# Designing an antibody Fv against a Bacillaceae glutaredoxin related protein

The site on this target, a glutaredoxin related protein from Bacillaceae, mixes hydrophobic side chains with acidic and basic ones. A binder has to cover the greasy parts without leaving nearby charges cut off from both water and a partner.

Target sequence: MKIVLYSKENCCLCDEAKDILRELQVEWEEVDIYKDERLLERYHLMIPVIEMNGDIVAYGRIHKDVIRKRLQQIRSS

Starting Fv: VH: EVTLKESGPALVKPTQTLTLTCTFSGFSLSTSGSFLGWIRQPPGKALEWLANIVREDITNYNPSLKNRLTISKDTSKNQVVLTMTNMDPVDTATYYCARFRPEGLTVWGQGTMVTVSS VL: DIQMTQSPSSLSASVGDRVTITCLASEDIDDELAWYQQKPGKAPKLLIYAADNLQSGVPSRFSGSGSGTDYTLTISSLQPEDFATYYCQQQLTPLTTFGGGTKVEIK

Here is the predicted structure of the unmutated complex.
């Protein structure tokens, strides 16, 4: 399973998202959208964005319950 | 040059559904990352954000109004459409379409005044 | 959810005055704050983004400052064309919110 966090520097909502991922004991790749114009245009209104296996599972203000349920669904398939 | 123009009825009766259309030019909604939003302003009052559409499948709504709002896009017509149900006189306002960029709301339409009255 | 409290709601000033307008966010917004100018009958115009970045074409007498929850717009020397209403807006979340506005009037 591949988890990607789209983020930027100096981002309190991104820090909250990372805290949730740490609490759920998962690894993720962090991608700074300001390093890539295409990512900035796509995600600038939505960050942080969590993708799992290429699908957006949560964005903006992220809730632990949403991520936990999605992890359970993917792990049980 | 990016331009936005709002269109819709100037007068709506209470309980009716308002449909507003934002027609744009100078960019394409067929590319990912293109997005528009709606803001309203009652006469003499503050700006209030209503909704935005970031991608075809991703929409966001003002939580106090979300049961009344629907935003969608029609890429074949270069249009974004806002629908607001159960209109009331307190909803009388100028309604703006605006384009979101990383900097903020960089391009605004001229606005359209909608009066809700019997 | 994030509330923006803008003050004052109005002020009177003379040409040449230094004007400051404040915006207080209900939580830390990471400098994701924009300032807009609006003249009667016109759409708002972006002045400042990301708390302190001047938008292209905006006069250098406008500046933004602050961090966390407290933000300020300053006009260093008020000009006749600056009499308008000013709004702050948080852009931290997709559910963006505006402040209540500050009307700057001629004294």
């Amino acid at each position: 399973m591949k988890i990607v966090l789209y983020s930027k520097e100096n981002c309190c909502l991104c820090d909250e998202a990372k805290d949730i991922l740490r609490e759920l004991q998962v690894e993720w790749e962090e991608v700074d959208i300001y390093k890539d114009e295409r990512l900035l245009e796509r995600y600038h209104l939505m960050i942080p964005v969590i993708e799992m296996n290429g699908d957006i599972v949560a964005y903006g203000r992220i809730h632990k319950d949403v991520i936990r349920k999605r992890l359970q669904q993917i792990r049980s398939s | 040059e990016v331009t936005l123009k709002e269109s819709g009825p100037a007068l709506v009766k209470p309980t009716q559904t308002l449909t507003l259309t934002c027609t744009f030019s100078g960019f394409s909604l067929s590319t990912s990352g293109s997005f528009l939003g709606w803001i309203r302003q009652p006469p003499g009052k503050a700006l209030e954000w209503l909704a935005n559409i970031v991608r075809e499948d991703i929409t966001n709504y003002n939580p106090s109004l979300k049961n009344r709002l629907t935003i969608s896009k029609d890429t074949s017509k270069n249009q974004v459409v806002l629908t607001m149900t159960n209109m009331d006189p307190v909803d009388t306002a100028t309604y703006y379409c605006a384009r979101f960029r990383p900097e903020g709301l960089t391009v605004w339409g001229q606005g359209t005044m909608v009066t809700v009255s019997s | 959810d994030i509330q923006m409290t803008q003050s004052p709601s109005s002020l009177s000033a003379s040409v040449g005055d230094r004007v400051t307008i404040t915006c207080l966010a209900s939580e830390d917004i990471d400098d994701e704050l924009a300032w807009y100018q609006q003249k009667p009958g016109k759409a708002p115009k972006l002045l400042i983004y990301a708390a302190d970045n001047l938008q292209s074409g905006v006069p250098s007498r406008f500046s933004g400052s602050g961090s966390g929850t407290d933000y300020t717009l300053t006009i260093s020397s008020l000009q006749p064309e600056d009499f308008a209403t000013y709004y702050c807006q948080q852009q931290l979340t997709p559910l963006t919110t505006f402040g209540g506005g500050t009307k700057v009037e001629i004294k």

Binder residues are labelled heavy or light, and all others belong to the target. Numbering is sequential along each chain and follows no antibody scheme. All structures and outcomes here are computed predictions, untested by experiment. Each mutant is built on the running best and compared with it.

## 1. Heavy F35V

The predicted effect of heavy F35V on binding is negative. Heavy Phe35, in CDR-H1, rests against the target's Leu45. The smaller valine cannot be placed reliably, so lost hydrophobic contact is only a possible explanation. The starting design remains the running best.

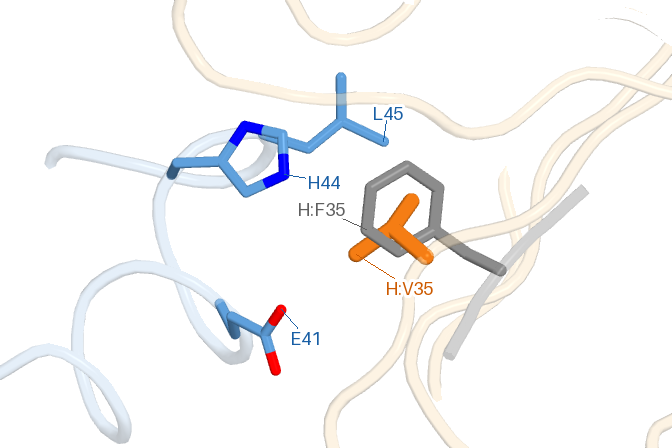
Heavy F35V, with the old side chain in gray, the new one in orange, and target Glu41, His44 and Leu45 in blue. These views use one predicted model apiece and draw its polar contacts as dashes; some don't hold up in repeat predictions, and the text doesn't count them.

## 2. Heavy F35V, R55P and N60E

This mutant combines heavy F35V, R55P and N60E. Predicted verdict: neutral. Heavy Val35 only grazes Glu41, His44 and Leu45. In CDR-H2, heavy Pro55 stays against Arg42 without the arginine's repelling positive charge, and heavy Glu56 gains a salt bridge to Arg42. Heavy Glu60 keeps the asparagine's hydrogen bond and packing with Tyr59, while heavy Phe100 now reaches His44. Better charge pairing may offset the valine's cost. Nothing is carried forward.

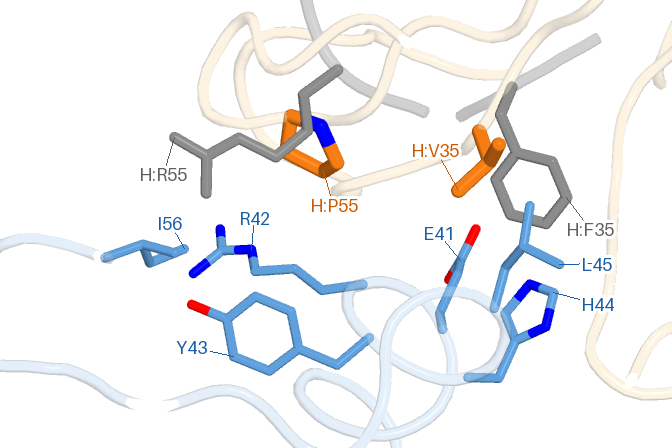
Heavy F35V and R55P beside target Glu41, Arg42, His44 and Leu45.

## 3. Heavy F35V, R55P and F100Y

Together, heavy F35V, R55P and F100Y seem to enhance predicted affinity greatly. Heavy Val35 again makes only glancing contact. Heavy Pro55 removes the like charge and lies against Arg42 and Met46, while heavy Glu56 pairs with Arg42 and touches Ile56. In CDR-H3, heavy Tyr100 covers Leu45 as the phenylalanine does. Light Thr96 also reaches Leu45, and heavy Ile58 leaves Met46.

Compared with mutant 2, this one has heavy Tyr100 and retains heavy Asn60. Either could matter, and the contacts show no specific role for the new hydroxyl. All three swaps enter the running best.

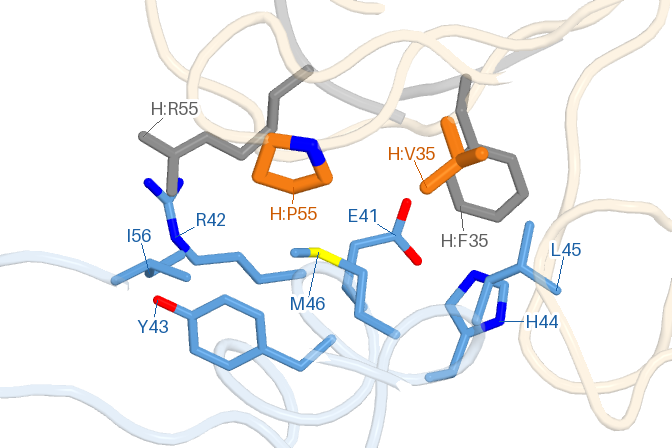
Heavy F35V and R55P with target Arg42, His44, Leu45, Met46 and Ile56.

## 4. Heavy V35M

As modelled, heavy V35M is a loss for binding. Methionine settles against His44 and Leu45, which valine merely skims, but the running best's salt bridge from heavy Arg99 to Glu41 disappears. The longer side chain may disturb that ion pair at a cost greater than the added packing repays. Heavy Val35 stays.

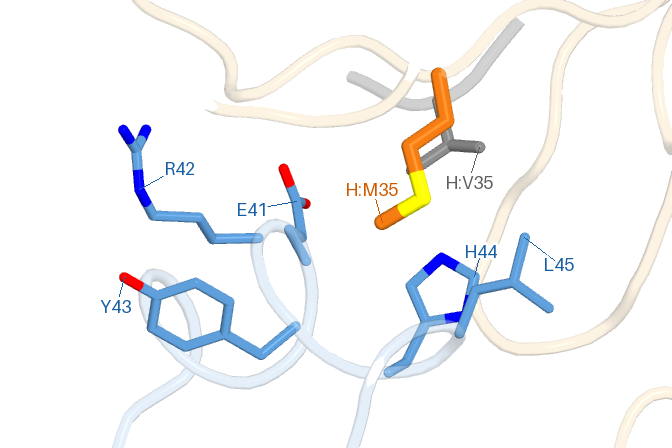
Heavy V35M near target Glu41, His44 and Leu45.

## 5. Heavy Y100R

Heavy Y100R is likely a large setback for predicted binding. Heavy Tyr100 lies against Leu45, whereas the arginine has no dependable modelled position. A charged group is plausibly a poor substitute for an aromatic ring next to a leucine. The tyrosine is kept.

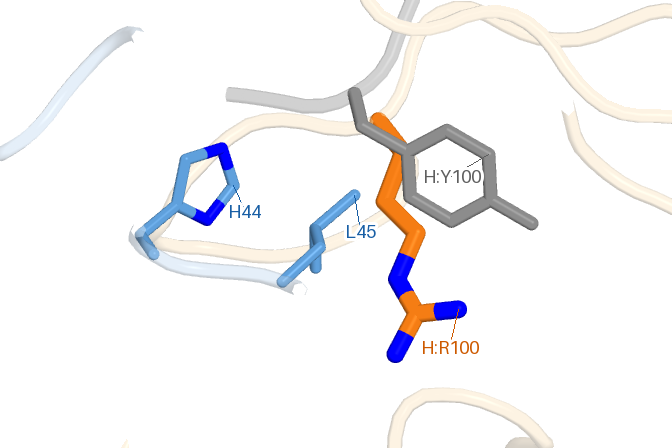
Heavy Y100R beside target His44 and Leu45.

## 6. Heavy P55V and E56L, light T96V

Should the binder carry heavy P55V, heavy E56L and light T96V, its affinity is expected to fall. Heavy Val55 keeps the proline's contacts and adds Tyr43. Heavy Leu56 still meets Ile56 but cannot form the glutamate's salt bridge to Arg42, and light Val96, in CDR-L3, sits more loosely on Leu45 than threonine does. The lost ion pair is a reasonable suspect, though it is not tested alone. The swaps are dropped.

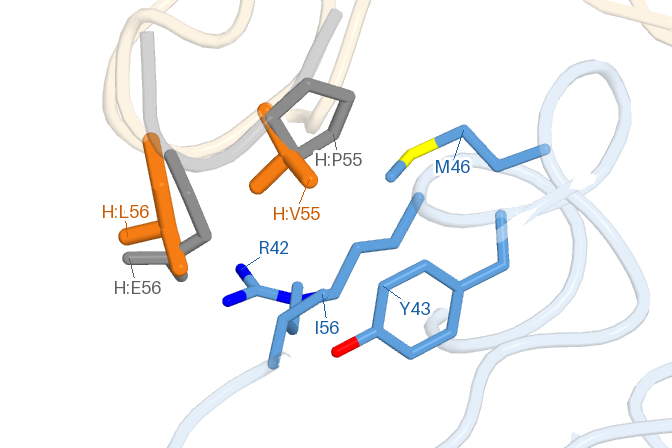
Heavy P55V and E56L with target Arg42, Tyr43, Met46 and Ile56.

## 7. Heavy V54L and N60E, light Q91L

The computed effect of heavy V54L, heavy N60E and light Q91L on binding is positive. In CDR-H2, heavy Leu54 keeps the valine's contact with Met46 and extends to Leu45. Heavy Glu60 preserves the hydrogen bond to Tyr59 and adds packing there. In CDR-L3, light Leu91 presses against Leu45, which glutamine hardly reaches. Heavy Ser34 also gains a hydrogen bond to Glu41.

Fuller burial of Leu45 may explain the gain, but the credit belongs to the set. All three swaps join the running best.

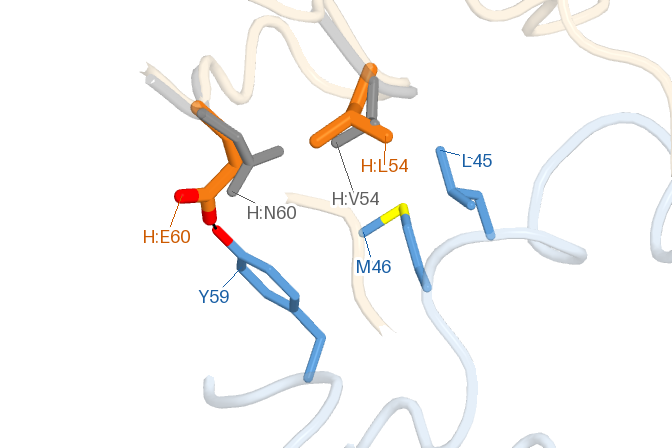
Heavy V54L and N60E with target Leu45, Met46 and Tyr59.

## 8. Heavy R99N and Y100F, light E32D

The swaps here are heavy R99N, heavy Y100F and light E32D. Predicted verdict: a large loss. Heavy Asn99, in CDR-H3, gives up the arginine's salt bridge to Glu41 and finds no lasting partner, and heavy Glu60 loses its packing against Tyr59. Heavy Phe100 still covers Leu45 and adds a backbone hydrogen bond to His44. In CDR-L1, light Asp32 keeps the salt bridge to Lys8.

Since the other two swaps are conservative, losing heavy Arg99 is the likeliest cause, although the tyrosine hydroxyl may matter too. The running best is unchanged.

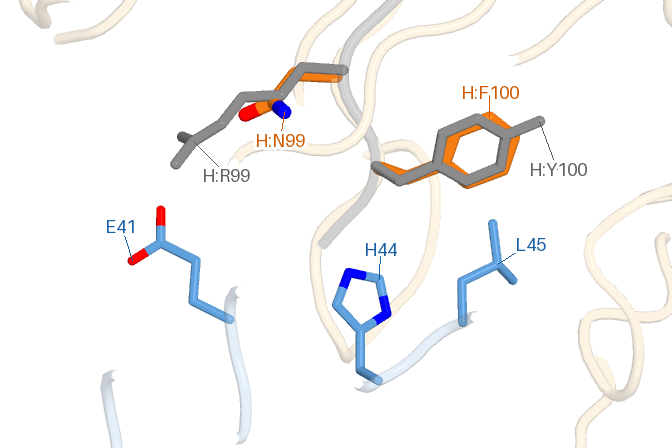
Heavy Y100F and R99N near target Glu41, His44 and Leu45.

## 9. Heavy T59K

Heavy T59K seems to leave predicted affinity intact. Neither threonine nor lysine at this CDR-H2 position holds a contact with the target, so the added charge probably lies too far away to matter. The swap is not kept.

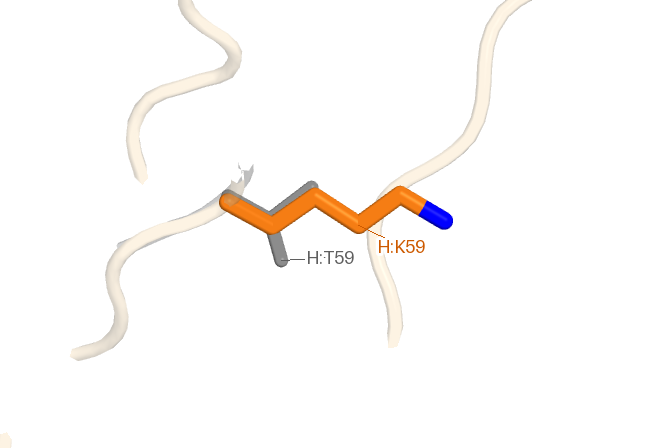
Heavy T59K, with no target residue close enough to draw.

## 10. Light P94A

Going by the prediction, light P94A is a gain for binding. Light Pro94, in CDR-L3, leans on Leu45 and Tyr59. Alanine gives up Tyr59 but stays against Leu45 and forms a hydrogen bond with it, backbone to backbone. Proline has no amide hydrogen to donate, so the swap plausibly supplies a donor where the target's main chain can use one. Light Ala94 enters the running best.

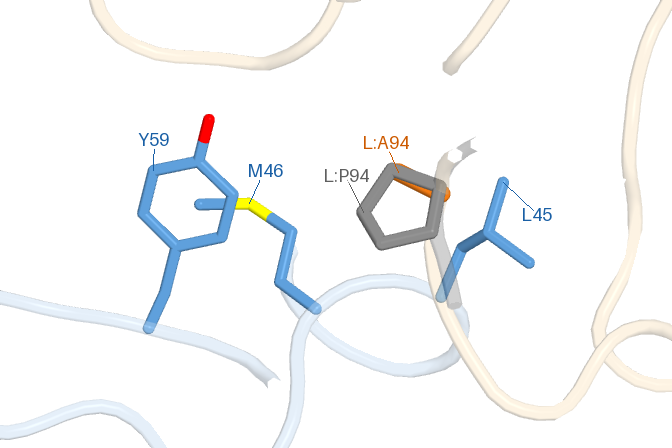
Light P94A with target Leu45, Met46 and Tyr59.

## 11. Heavy G33P

Heavy G33P is likely a wash for computed affinity. In CDR-H1, proline fits against Glu41 and Arg42, which glycine only brushes, and heavy Val35 closes on His44 and Leu45. However, heavy Ser34 loses its hydrogen bond to Glu41 and heavy Pro55 leaves Met46. These changes appear to cancel, and the glycine stays.

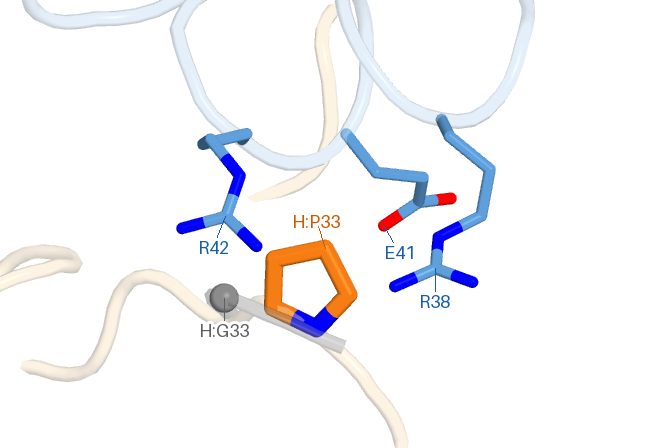
Heavy G33P beside target Arg38, Glu41 and Arg42.

## 12. Heavy P55V, light E32N and L92Y

With heavy P55V, light E32N and light L92Y, the binder's affinity is expected to hold steady. Heavy Val55 again adds Tyr43, and light Tyr92, in CDR-L3, takes over the leucine's contact with Leu13. Uncharged light Asn32 forfeits the salt bridge to Lys8, and light Ala94 loses its backbone bond to Leu45. Possibly in compensation, heavy Val35 meets Leu45 and heavy Tyr100 makes a backbone hydrogen bond to His44. None of the swaps is kept.

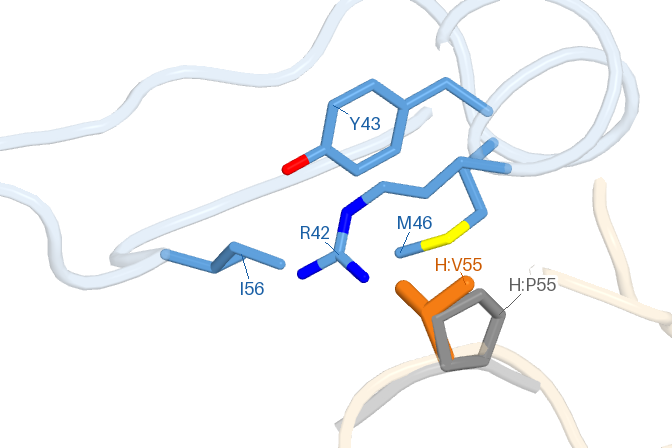
Heavy P55V with target Arg42, Tyr43, Met46 and Ile56.

## 13. Heavy P55D and R101S, light T93W

The modelled effect of heavy P55D, heavy R101S and light T93W on binding is negative. Heavy Asp55 gains a salt bridge to Arg42 but leaves Met46. In CDR-L3, light Trp93 spreads across Leu13, Tyr59, Gly60 and Arg61, whereas threonine only skims Leu13 and Leu45.

Meanwhile, Glu41 is deserted: heavy Ser101, in CDR-H3, cannot replace the arginine's salt bridge, and heavy Arg99 and heavy Ser34 let go too. Light Ala94 also loses packing against Leu45. These losses probably outweigh the new contacts, and the mutant is set aside.

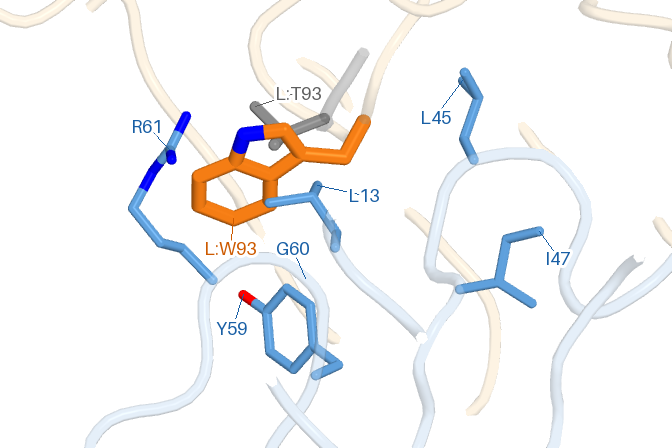
Light T93W among target Leu13, Leu45, Tyr59, Gly60 and Arg61.

## 14. Light E32D

This mutant carries light E32D alone. Predicted verdict: neutral. Aspartate is one methylene shorter than glutamate but still pairs with Lys8. That tolerance suggests the heavy swaps account for the loss in mutant 8. Light Glu32 stays.

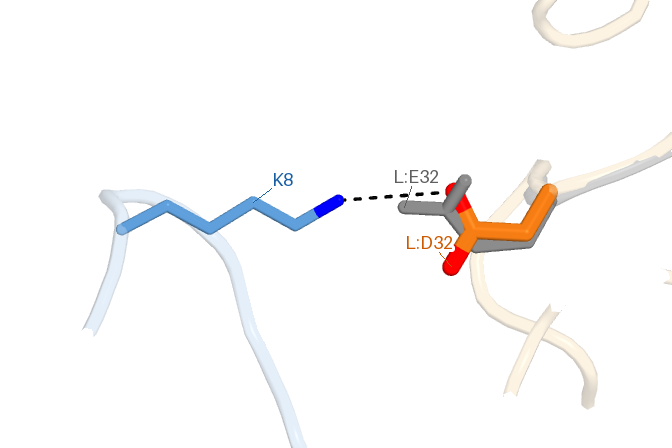
Light E32D beside target Lys8.

## 15. Heavy P55S

Heavy P55S seems to leave modelled affinity where it is. Serine gives up the proline's contacts with Arg42 and Met46 and makes no stable ones of its own. That packing therefore looks dispensable, and any benefit of heavy R55P probably comes from removing the arginine. The running best keeps proline.

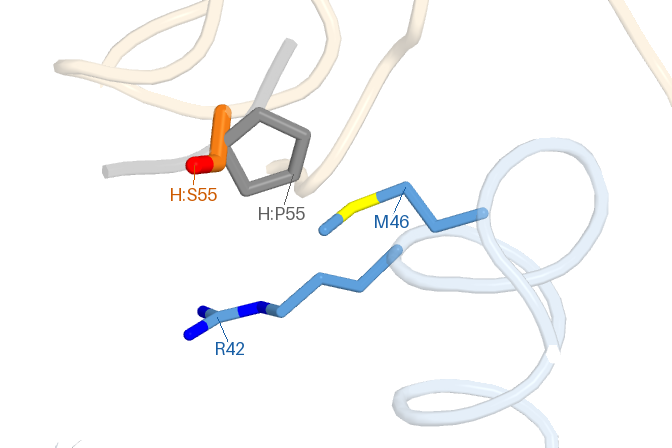
Heavy P55S near target Arg42 and Met46.

## 16. Heavy Y100N and P102G, light E32R

As computed, heavy Y100N, heavy P102G and light E32R amount to a large loss for binding. Heavy Asn100 scarcely reaches Leu45, and light Thr96 slips off it. In CDR-H3, heavy Gly102 trades the proline's packing against Leu40 and His44 for a backbone hydrogen bond to His44. Light Arg32 loses the Lys8 salt bridge, instead hydrogen bonding to His44 and lying against it and Ile47. Heavy Val35 gains contact with Leu45, and heavy Glu103 with Tyr34.

The new contacts apparently cannot make up for less hydrophobic cover, a reversed charge and perhaps a floppier loop, though these effects cannot be separated. The swaps are dropped.

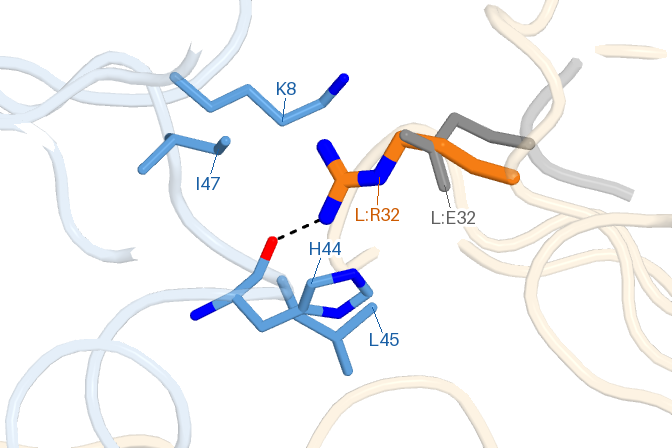
Light E32R with target Lys8, His44, Leu45 and Ile47.

## What the target wants

The overall best is mutant 10, predicted to bind far better than the start. It carries heavy F35V, V54L, R55P, N60E and F100Y, with light Q91L and P94A.

Final Fv: VH: EVTLKESGPALVKPTQTLTLTCTFSGFSLSTSGSVLGWIRQPPGKALEWLANILPEDITEYNPSLKNRLTISKDTSKNQVVLTMTNMDPVDTATYYCARYRPEGLTVWGQGTMVTVSS VL: DIQMTQSPSSLSASVGDRVTITCLASEDIDDELAWYQQKPGKAPKLLIYAADNLQSGVPSRFSGSGSGTDYTLTISSLQPEDFATYYCQQLLTALTTFGGGTKVEIK

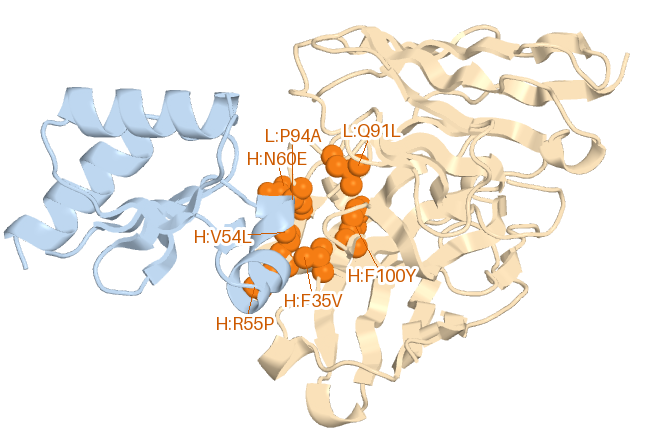
The final complex, with the target in pale blue, the binder in pale orange, and side chains that differ from the start as orange spheres.

The predictions favor close cover of Leu45, with an aromatic ring at heavy 100, leucine at light 91, threonine at light 96 and a free backbone amide at light 94. Around this center, nonpolar heavy Leu54, heavy Ile58, heavy Pro102 and light Leu92 meet Met46, Ile56, Leu40 and Leu13 respectively, while heavy Glu60 hydrogen bonds to Tyr59.

They also favor matched charges: arginines at heavy 99 and 101 for Glu41, and an acid at heavy 56 for Arg42, although this evidence comes from combined swaps. Either acid at light 32 suits Lys8, and either proline or serine serves at heavy 55.

The predictions argue against a positive charge facing Arg42, a charged or small polar residue at heavy 100, and extra bulk that costs Glu41 its partners. Valine at heavy 35 should not be introduced alone, since it appears in a better design only alongside heavy R55P and F100Y.